The starting design is an 82-residue helical minibinder modelled against the DNA-methyltransferase subunit M of a type I restriction-modification system from an unclassified Methanosarcina. The target sequence may represent a single domain.

Target: MQSIEQMSYLFSMKKLEDMDVLEQGWANVNGQVYVSIYEGHEDCRWSEWKHKPAEEMMKHVRDVVFPFIKNIHDGERFFRSI

Starting design: SSFLEKLLEASDEEAEKLVEKKAKENPEEYEAIMIGALLANIFKFSDKEEKKEVAEVLKNFAKGVNSKIIEEMAEDMEKEIN

Modelled complex:
Amino acid sequence: MQSIEQMSYLFSMKKLEDMDVLEQGWANVNGQVYVSIYEGHEDCRWSEWKHKPAEEMMKHVRDVVFPFIKNIHDGERFFRSI
Amino acid sequence: SSFLEKLLEASDEEAEKLVEKKAKENPEEYEAIMIGALLANIFKFSDKEEKKEVAEVLKNFAKGVNSKIIEEMAEDMEKEIN
Repeated sequence: MQSIEQMSYLFSMKKLEDMDVLEQGWANVNGQVYVSIYEGHEDCRWSEWKHKPAEEMMKHVRDVVFPFIKNIHDGERFFRSI
Repeated sequence: SSFLEKLLEASDEEAEKLVEKKAKENPEEYEAIMIGALLANIFKFSDKEEKKEVAEVLKNFAKGVNSKIIEEMAEDMEKEIN
């Protein structure tokens, strides 16, 4: 564990995914373009990694998902503590 | 009350402290506990059908990493649903 700040960012993942779904839905209805927070990071979606075998899941979450979450919370890419 | 129940009842700040303490007390399972906490957060904000899926994912994860801590969390998720 690197810091309490890191853990705070971990607990927002579901909220981020739900928000992304809503924003995309609104953009589709309004004929607007929404650039997803997951653009370039589609493998960070819970739906994309939830069925991985345990060893793959640990590596993926550690190396891909946690860094992604930290960057979003750190004001869009300043997080350092991993 | 169980580790999972405490996480579900806690504010994000309190949950961070609980997870950090648990992970530090069990350093060989540090990364597994972090992933368990992430899944607990997804569980907390999911509807009943997604809660069932999260519990199953965590149960399979516990088997793959051979962790009693994670196994107990998955069992407690199943109890919370019922």

The binder's second helix lies against the target's Met7 and Phe11. Its third sets Ile35, Leu38, Leu39 and Ile42 on a hydrophobic surface that includes the target's Trp46, Trp49 and Met58, and its fourth adds Val57 and Phe61. Salt bridges join the binder's Asp12, Glu31 and Glu53 to the target's Lys15, Arg62 and Lys50, respectively. All structures and binding effects described here are computed, and none is measured.

## Variant 1: position 34

Changing methionine 34 to glutamine leaves predicted binding about where it was. Both side chains rest on the target's Met7 and Phe66, which suggests that a polar residue of similar length can fill this place on the third helix. The starting design remains the current lead.

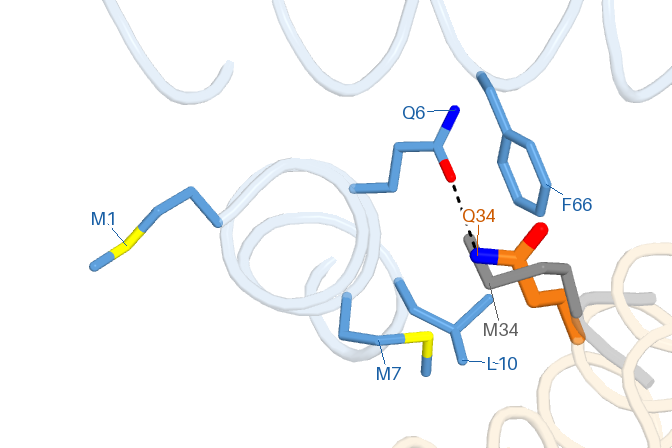
Methionine 34 to glutamine near the target's Met7 and Phe66, with the old side chain gray, the new one orange and target residues blue. Each close-up shows one of several predicted models, with close polar atoms joined by dashes; some don't hold up in repeat predictions, and the text doesn't count them.

## Variant 2: position 53

For glutamate 53 to leucine, the model's verdict is a weaker binder. Leucine still touches the target's Lys50 from the fourth helix but cannot pair with its charge. The binder's Glu50 takes up a salt bridge to that lysine, apparently without making good the loss. The change is dropped.

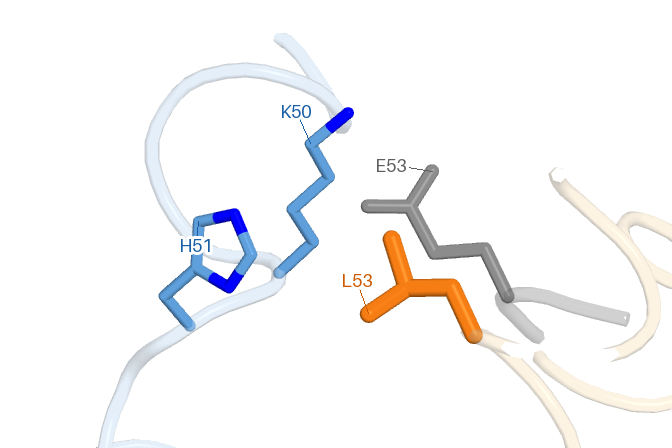
Glutamate 53 to leucine beside the target's Lys50 and His51.

## Variant 3: positions 15, 42 and 57

With alanine 15 to phenylalanine, isoleucine 42 to leucine and valine 57 to phenylalanine, predicted binding falls sharply. The original residues meet the target's Phe11, Lys14, Trp46 and Lys50, but the variant cannot be placed reliably, so its contacts are unknown. Two added rings may crowd the interface, although no single change can be blamed. None is kept.

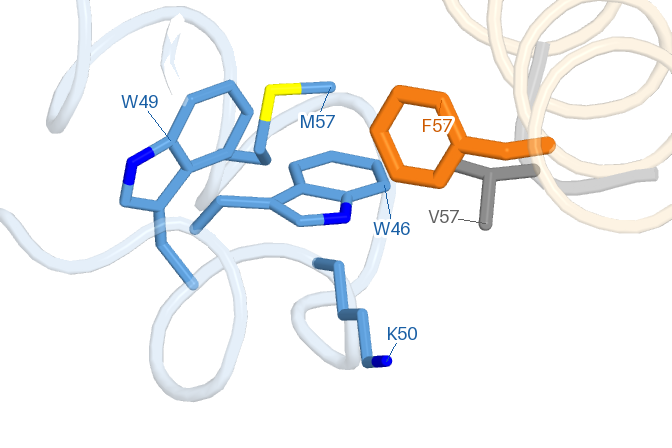
Valine 57 to phenylalanine, with the target's Trp46, Trp49, Lys50 and Met57.

## Variant 4: position 61

The phenylalanine 61 to tryptophan variant shows reduced binding in the model. On the fourth helix, phenylalanine fits against the target's Ala54, Met57 and Met58. Tryptophan gives up Met57, which the binder's Val57 now reaches, and the binder's Val65 loses Met58. The larger ring seems to disturb neighbouring packing, and phenylalanine stays.

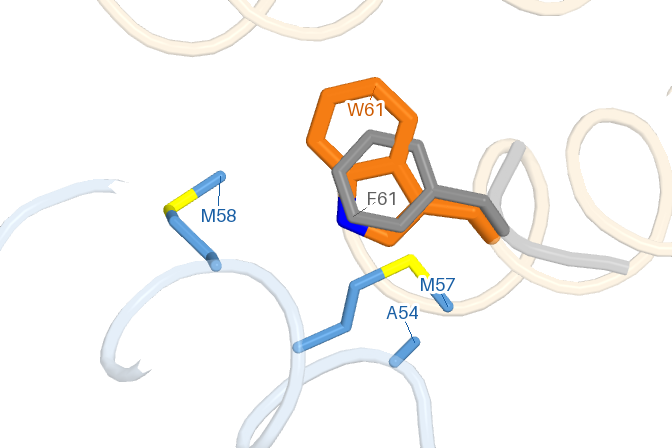
Phenylalanine 61 to tryptophan among the target's Ala54, Met57 and Met58.

## Variant 5: position 41

Changing asparagine 41 to glutamine seems not to matter for predicted binding. Asparagine, on the third helix, touches the target's Phe11 and hydrogen-bonds to its backbone. Glutamine instead meets the target's Leu10 and Ser12, with a backbone hydrogen bond to the latter. The exchange appears even, and the current lead stands.

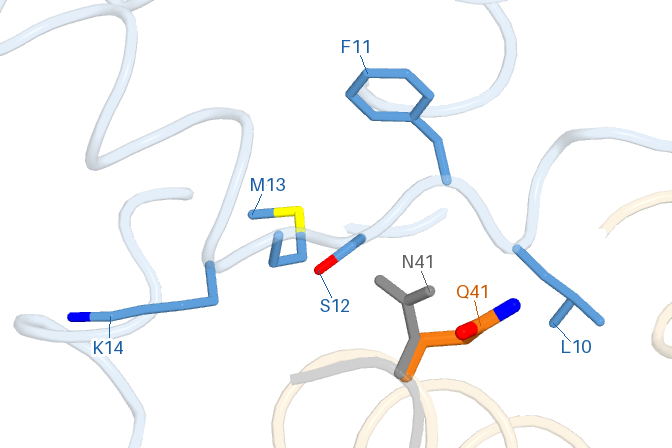
Asparagine 41 to glutamine alongside target residues Leu10 through Lys14.

## Variant 6: position 30

With tyrosine 30 to aspartate, the modelled interaction gains strength over the current lead. Tyrosine only grazes the target's Met1 and Gln2 from the third helix, and aspartate makes no lasting contact, so the contacts do not explain the gain. This variant becomes the current lead.

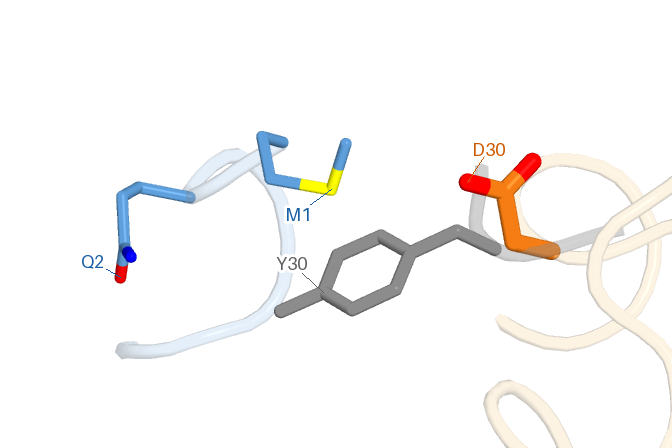
Tyrosine 30 to aspartate near the target's Met1 and Gln2.

## Variant 7: positions 16, 34 and 60

Combining glutamate 16 to proline, methionine 34 to glutamine and asparagine 60 to valine gives a large predicted regression. The binder adopts a different pose: position 16 leaves the target's Met7, and position 34 moves from the target's Ile4 and Met7 to Trp46. Position 60 has no persistent contact before or after. The cause cannot be isolated, and the set is discarded.

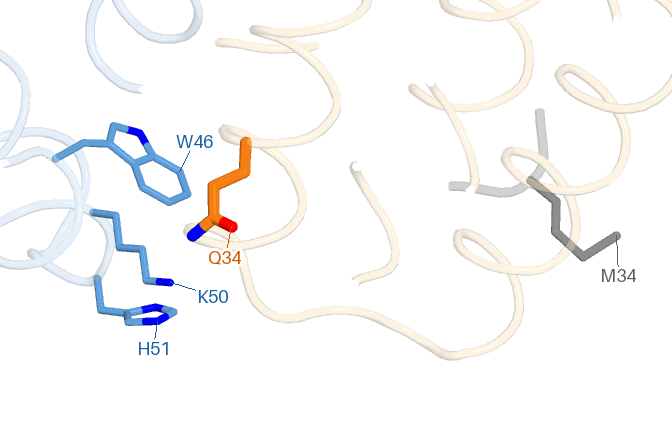
Methionine 34 to glutamine with the target's Trp46, Lys50 and His51, the old binder laid onto the new pose.

## Variant 8: positions 30, 34 and 53

For aspartate 30 to tyrosine, methionine 34 to glutamine and glutamate 53 to aspartate, the computed verdict is an improved binder. The restored tyrosine rests on the target's Met1, and glutamine keeps the target's Met7 while releasing Ile4. The shorter acid at 53 packs less against the target's Lys50 but preserves the salt bridge that leucine could not make. Credit cannot be divided, and all three changes enter the current lead.

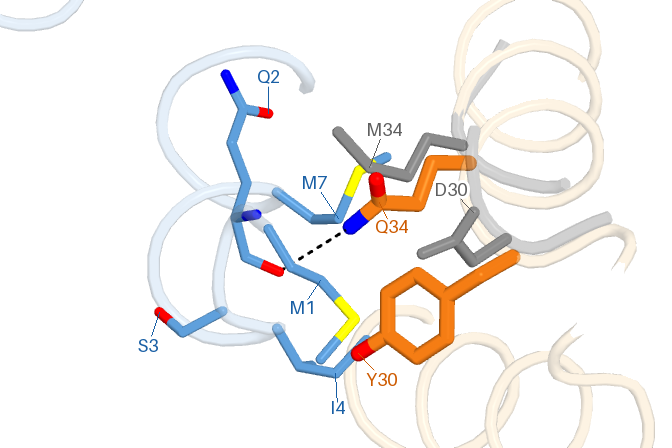
Methionine 34 to glutamine and aspartate 30 to tyrosine near the target's Met1, Ile4 and Met7.

## Variant 9: positions 12, 16 and 39

With aspartate 12 to glycine, glutamate 16 to aspartate and leucine 39 to valine, predicted binding drops. Loop position 12 loses the target's Phe11, as do the binder's Ala15 and Asn41. Asp16 replaces several faint contacts with packing and a backbone hydrogen bond at the target's Tyr9, while Val39 retains the target's Trp46. Uncovering Phe11 may be the cost, despite new packing elsewhere. The current lead is unchanged.

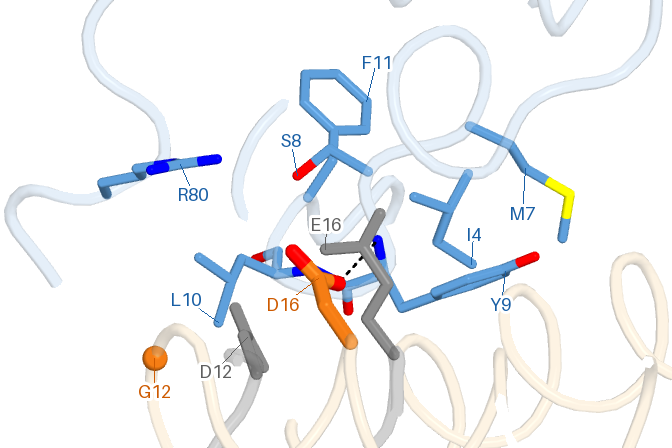
Glutamate 16 to aspartate and aspartate 12 to glycine near the target's Tyr9, Leu10 and Phe11.

## Variant 10: position 41

The asparagine 41 to methionine variant shows weaker modelled binding. Both residues touch the target's Phe11, so the added hydrophobicity finds no new partner. Elsewhere, the binder's Glu50 switches its salt bridge from the target's Lys14 to Lys50, among other adjustments that do not clearly account for the decline. Asparagine is retained.

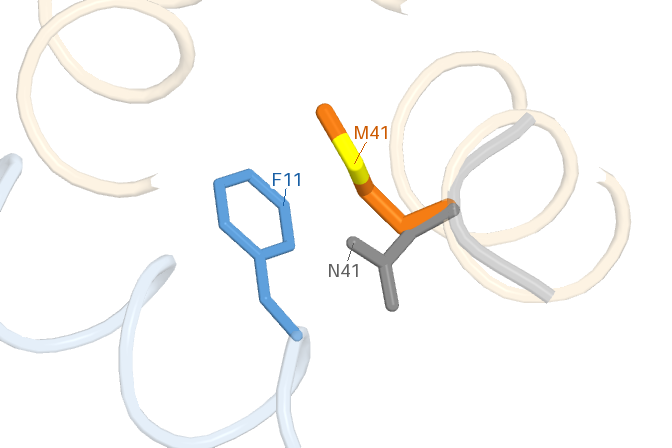
Asparagine 41 to methionine against the target's Phe11.

## Variant 11: position 41

Changing asparagine 41 to arginine seems to hurt predicted binding. Arginine keeps the contact with the target's Phe11 but finds no partner for its charge. Since glutamine was tolerated earlier and methionine was not, the position may prefer a neutral amide. Asparagine again stays.

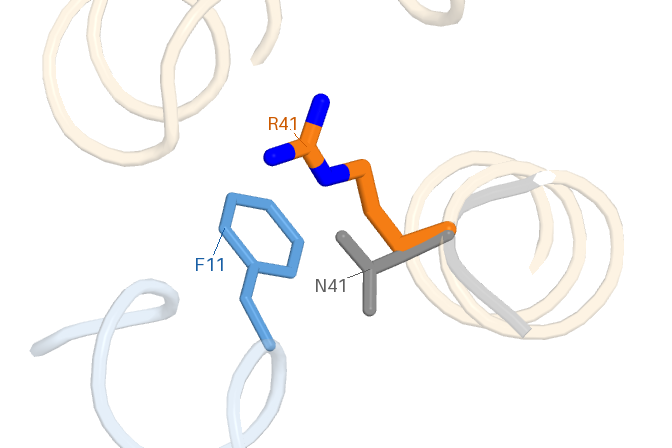
Asparagine 41 to arginine against the target's Phe11.

## Variant 12: position 16

With glutamate 16 to proline, the predicted interaction is stronger than that of the current lead. Glutamate only brushes the target's first helix, whereas proline packs against its Ile4, Met7, Ser8 and Phe11. The binder's Val19 gains the target's Met7 and Phe11, and its Glu20 hydrogen-bonds to the target's Ser3, although its Asp12 leaves Phe11. The compact, nonpolar ring probably lets the second helix settle closer.

This variant becomes the current lead. Proline is therefore unlikely to explain variant 7 by itself, leaving Val60 or the different sequence background as possible causes.

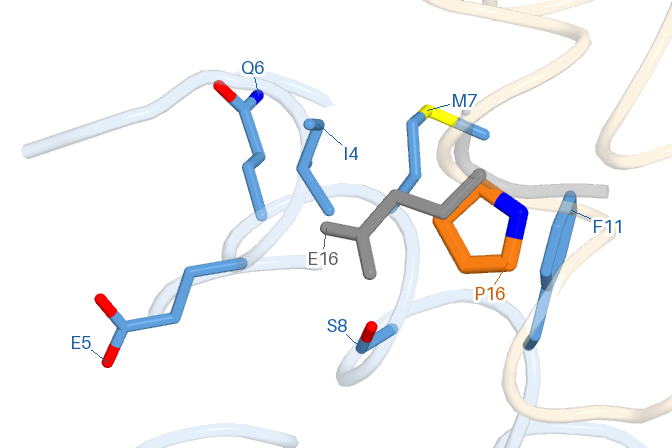
Glutamate 16 to proline with the target's Ile4, Met7, Ser8 and Phe11.

## Variant 13: positions 15, 31 and 38

Together, alanine 15 to glycine, glutamate 31 to aspartate and leucine 38 to methionine are predicted to fall far below the current lead. Glycine lacks the methyl group that met the target's Phe11, and the shorter acid loses both the salt bridge to the target's Arg62 and firm packing on Met58. Methionine keeps the target's Leu10 and Trp49 but trades Val61 for Phe66. Any of these could contribute, and none is carried forward.

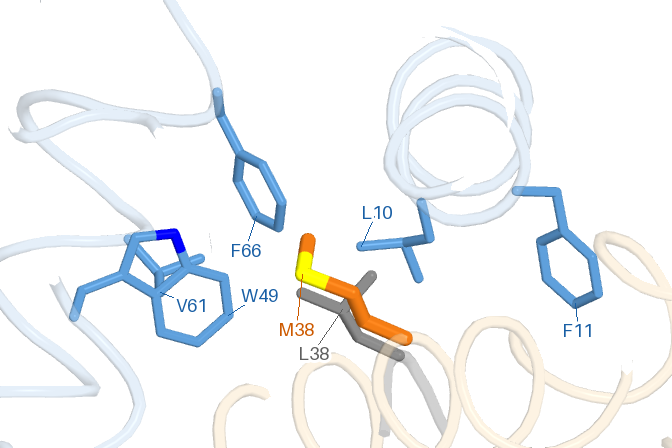
Leucine 38 to methionine among the target's Leu10, Trp49, Val61 and Phe66.

## Variant 14: position 20

For glutamate 20 to leucine, the modelled result is an impaired binder. From the second helix, glutamate touches the target's Ile4 and hydrogen-bonds to Ser3. Leucine keeps Ile4 and adds the target's Met7 but cannot form that bond, suggesting that polarity is worth more here than extra packing. Glutamate remains.

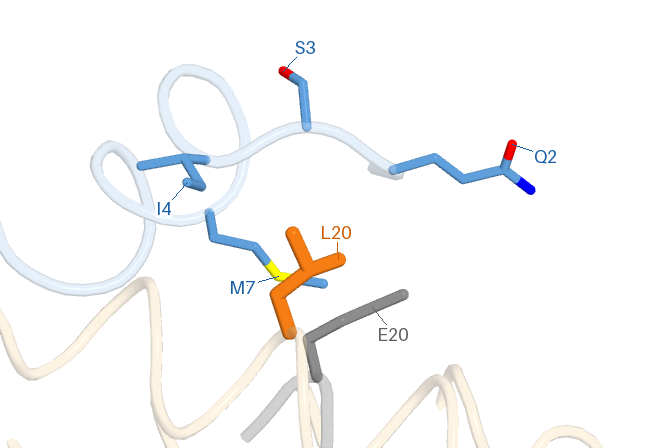
Glutamate 20 to leucine near the target's Ser3, Ile4 and Met7.

## Variant 15: position 30

With tyrosine 30 to glutamine, predicted binding holds steady. Glutamine makes no regular contact, and the hydrogen bonds from the binder's Tyr30 and Glu20 to the target's Ser3 both disappear. Those bonds thus look dispensable, which casts doubt on the explanation offered for Leu20. The current lead keeps tyrosine.

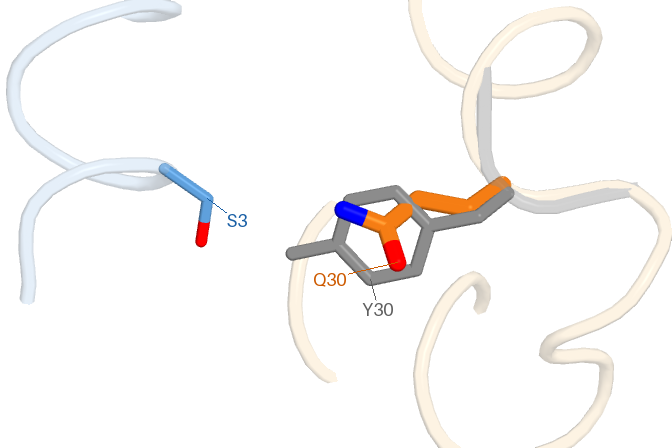
Tyrosine 30 to glutamine beside the target's Ser3.

## Variant 16: position 37

The alanine 37 to aspartate variant shows greatly reduced binding in the model. Alanine, on the third helix, sits against the target's Phe11, and aspartate makes no stable contact. The pose shifts, separating the binder's Asp12, Ala15 and Pro16 from the target's Lys15, Phe11 and Ile4, respectively. A charge is probably costly in this snug, nonpolar space, and the change is rejected.

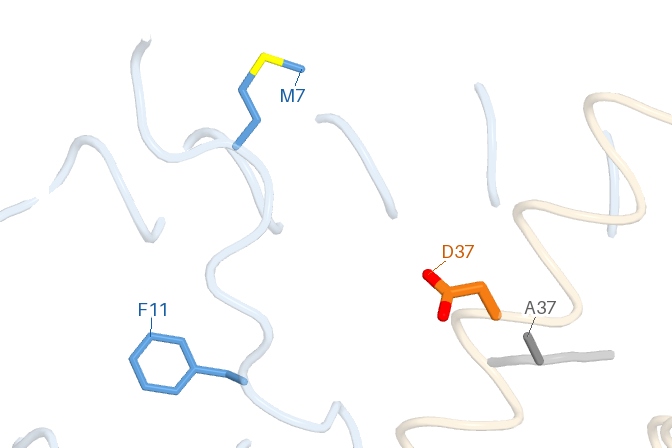
Alanine 37 to aspartate near the target's Met7 and Phe11.

## The final design and the target's preferences

The best design overall is variant 12, which differs from the start by glutamate 16 to proline, methionine 34 to glutamine and glutamate 53 to aspartate. Its interface is modelled with confidence, and its predicted binding is far better than that of the starting design.

Final design: SSFLEKLLEASDEEAPKLVEKKAKENPEEYEAIQIGALLANIFKFSDKEEKKDVAEVLKNFAKGVNSKIIEEMAEDMEKEIN

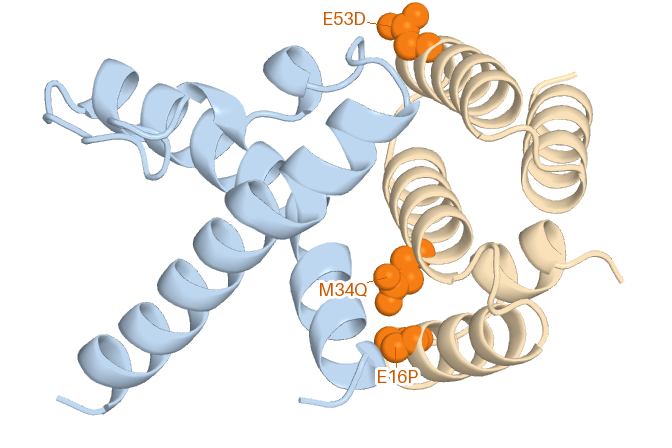
The whole final complex, with the target pale blue, the binder pale orange and the side chains that differ from the start as orange spheres.

The predictions favor compact, nonpolar residues around the target's Met7 and Phe11, supplied by the binder's Ala15, Pro16, Val19 and Ala37, with a neutral amide at 41. The binder's Ile35, Leu38, Leu39, Ile42, Val57 and Phe61 cover the hydrophobic surface around the target's Trp46, Trp49 and Met58, although among these only position 61 is tested alone. Acids at binder positions 12, 31 and 53 complement the target's Lys15, Arg62 and Lys50, and glutamate is preferred to leucine at 20. Position 30 is permissive, and 34 accepts methionine or glutamine.

The same predictions argue against aspartate at 37, methionine or arginine at 41, tryptophan at 61 and leucine at 53. Less certainly, because the changes come in groups, they also discourage adding rings at 15 and 57 or shortening the side chains at 12, 15 and 31.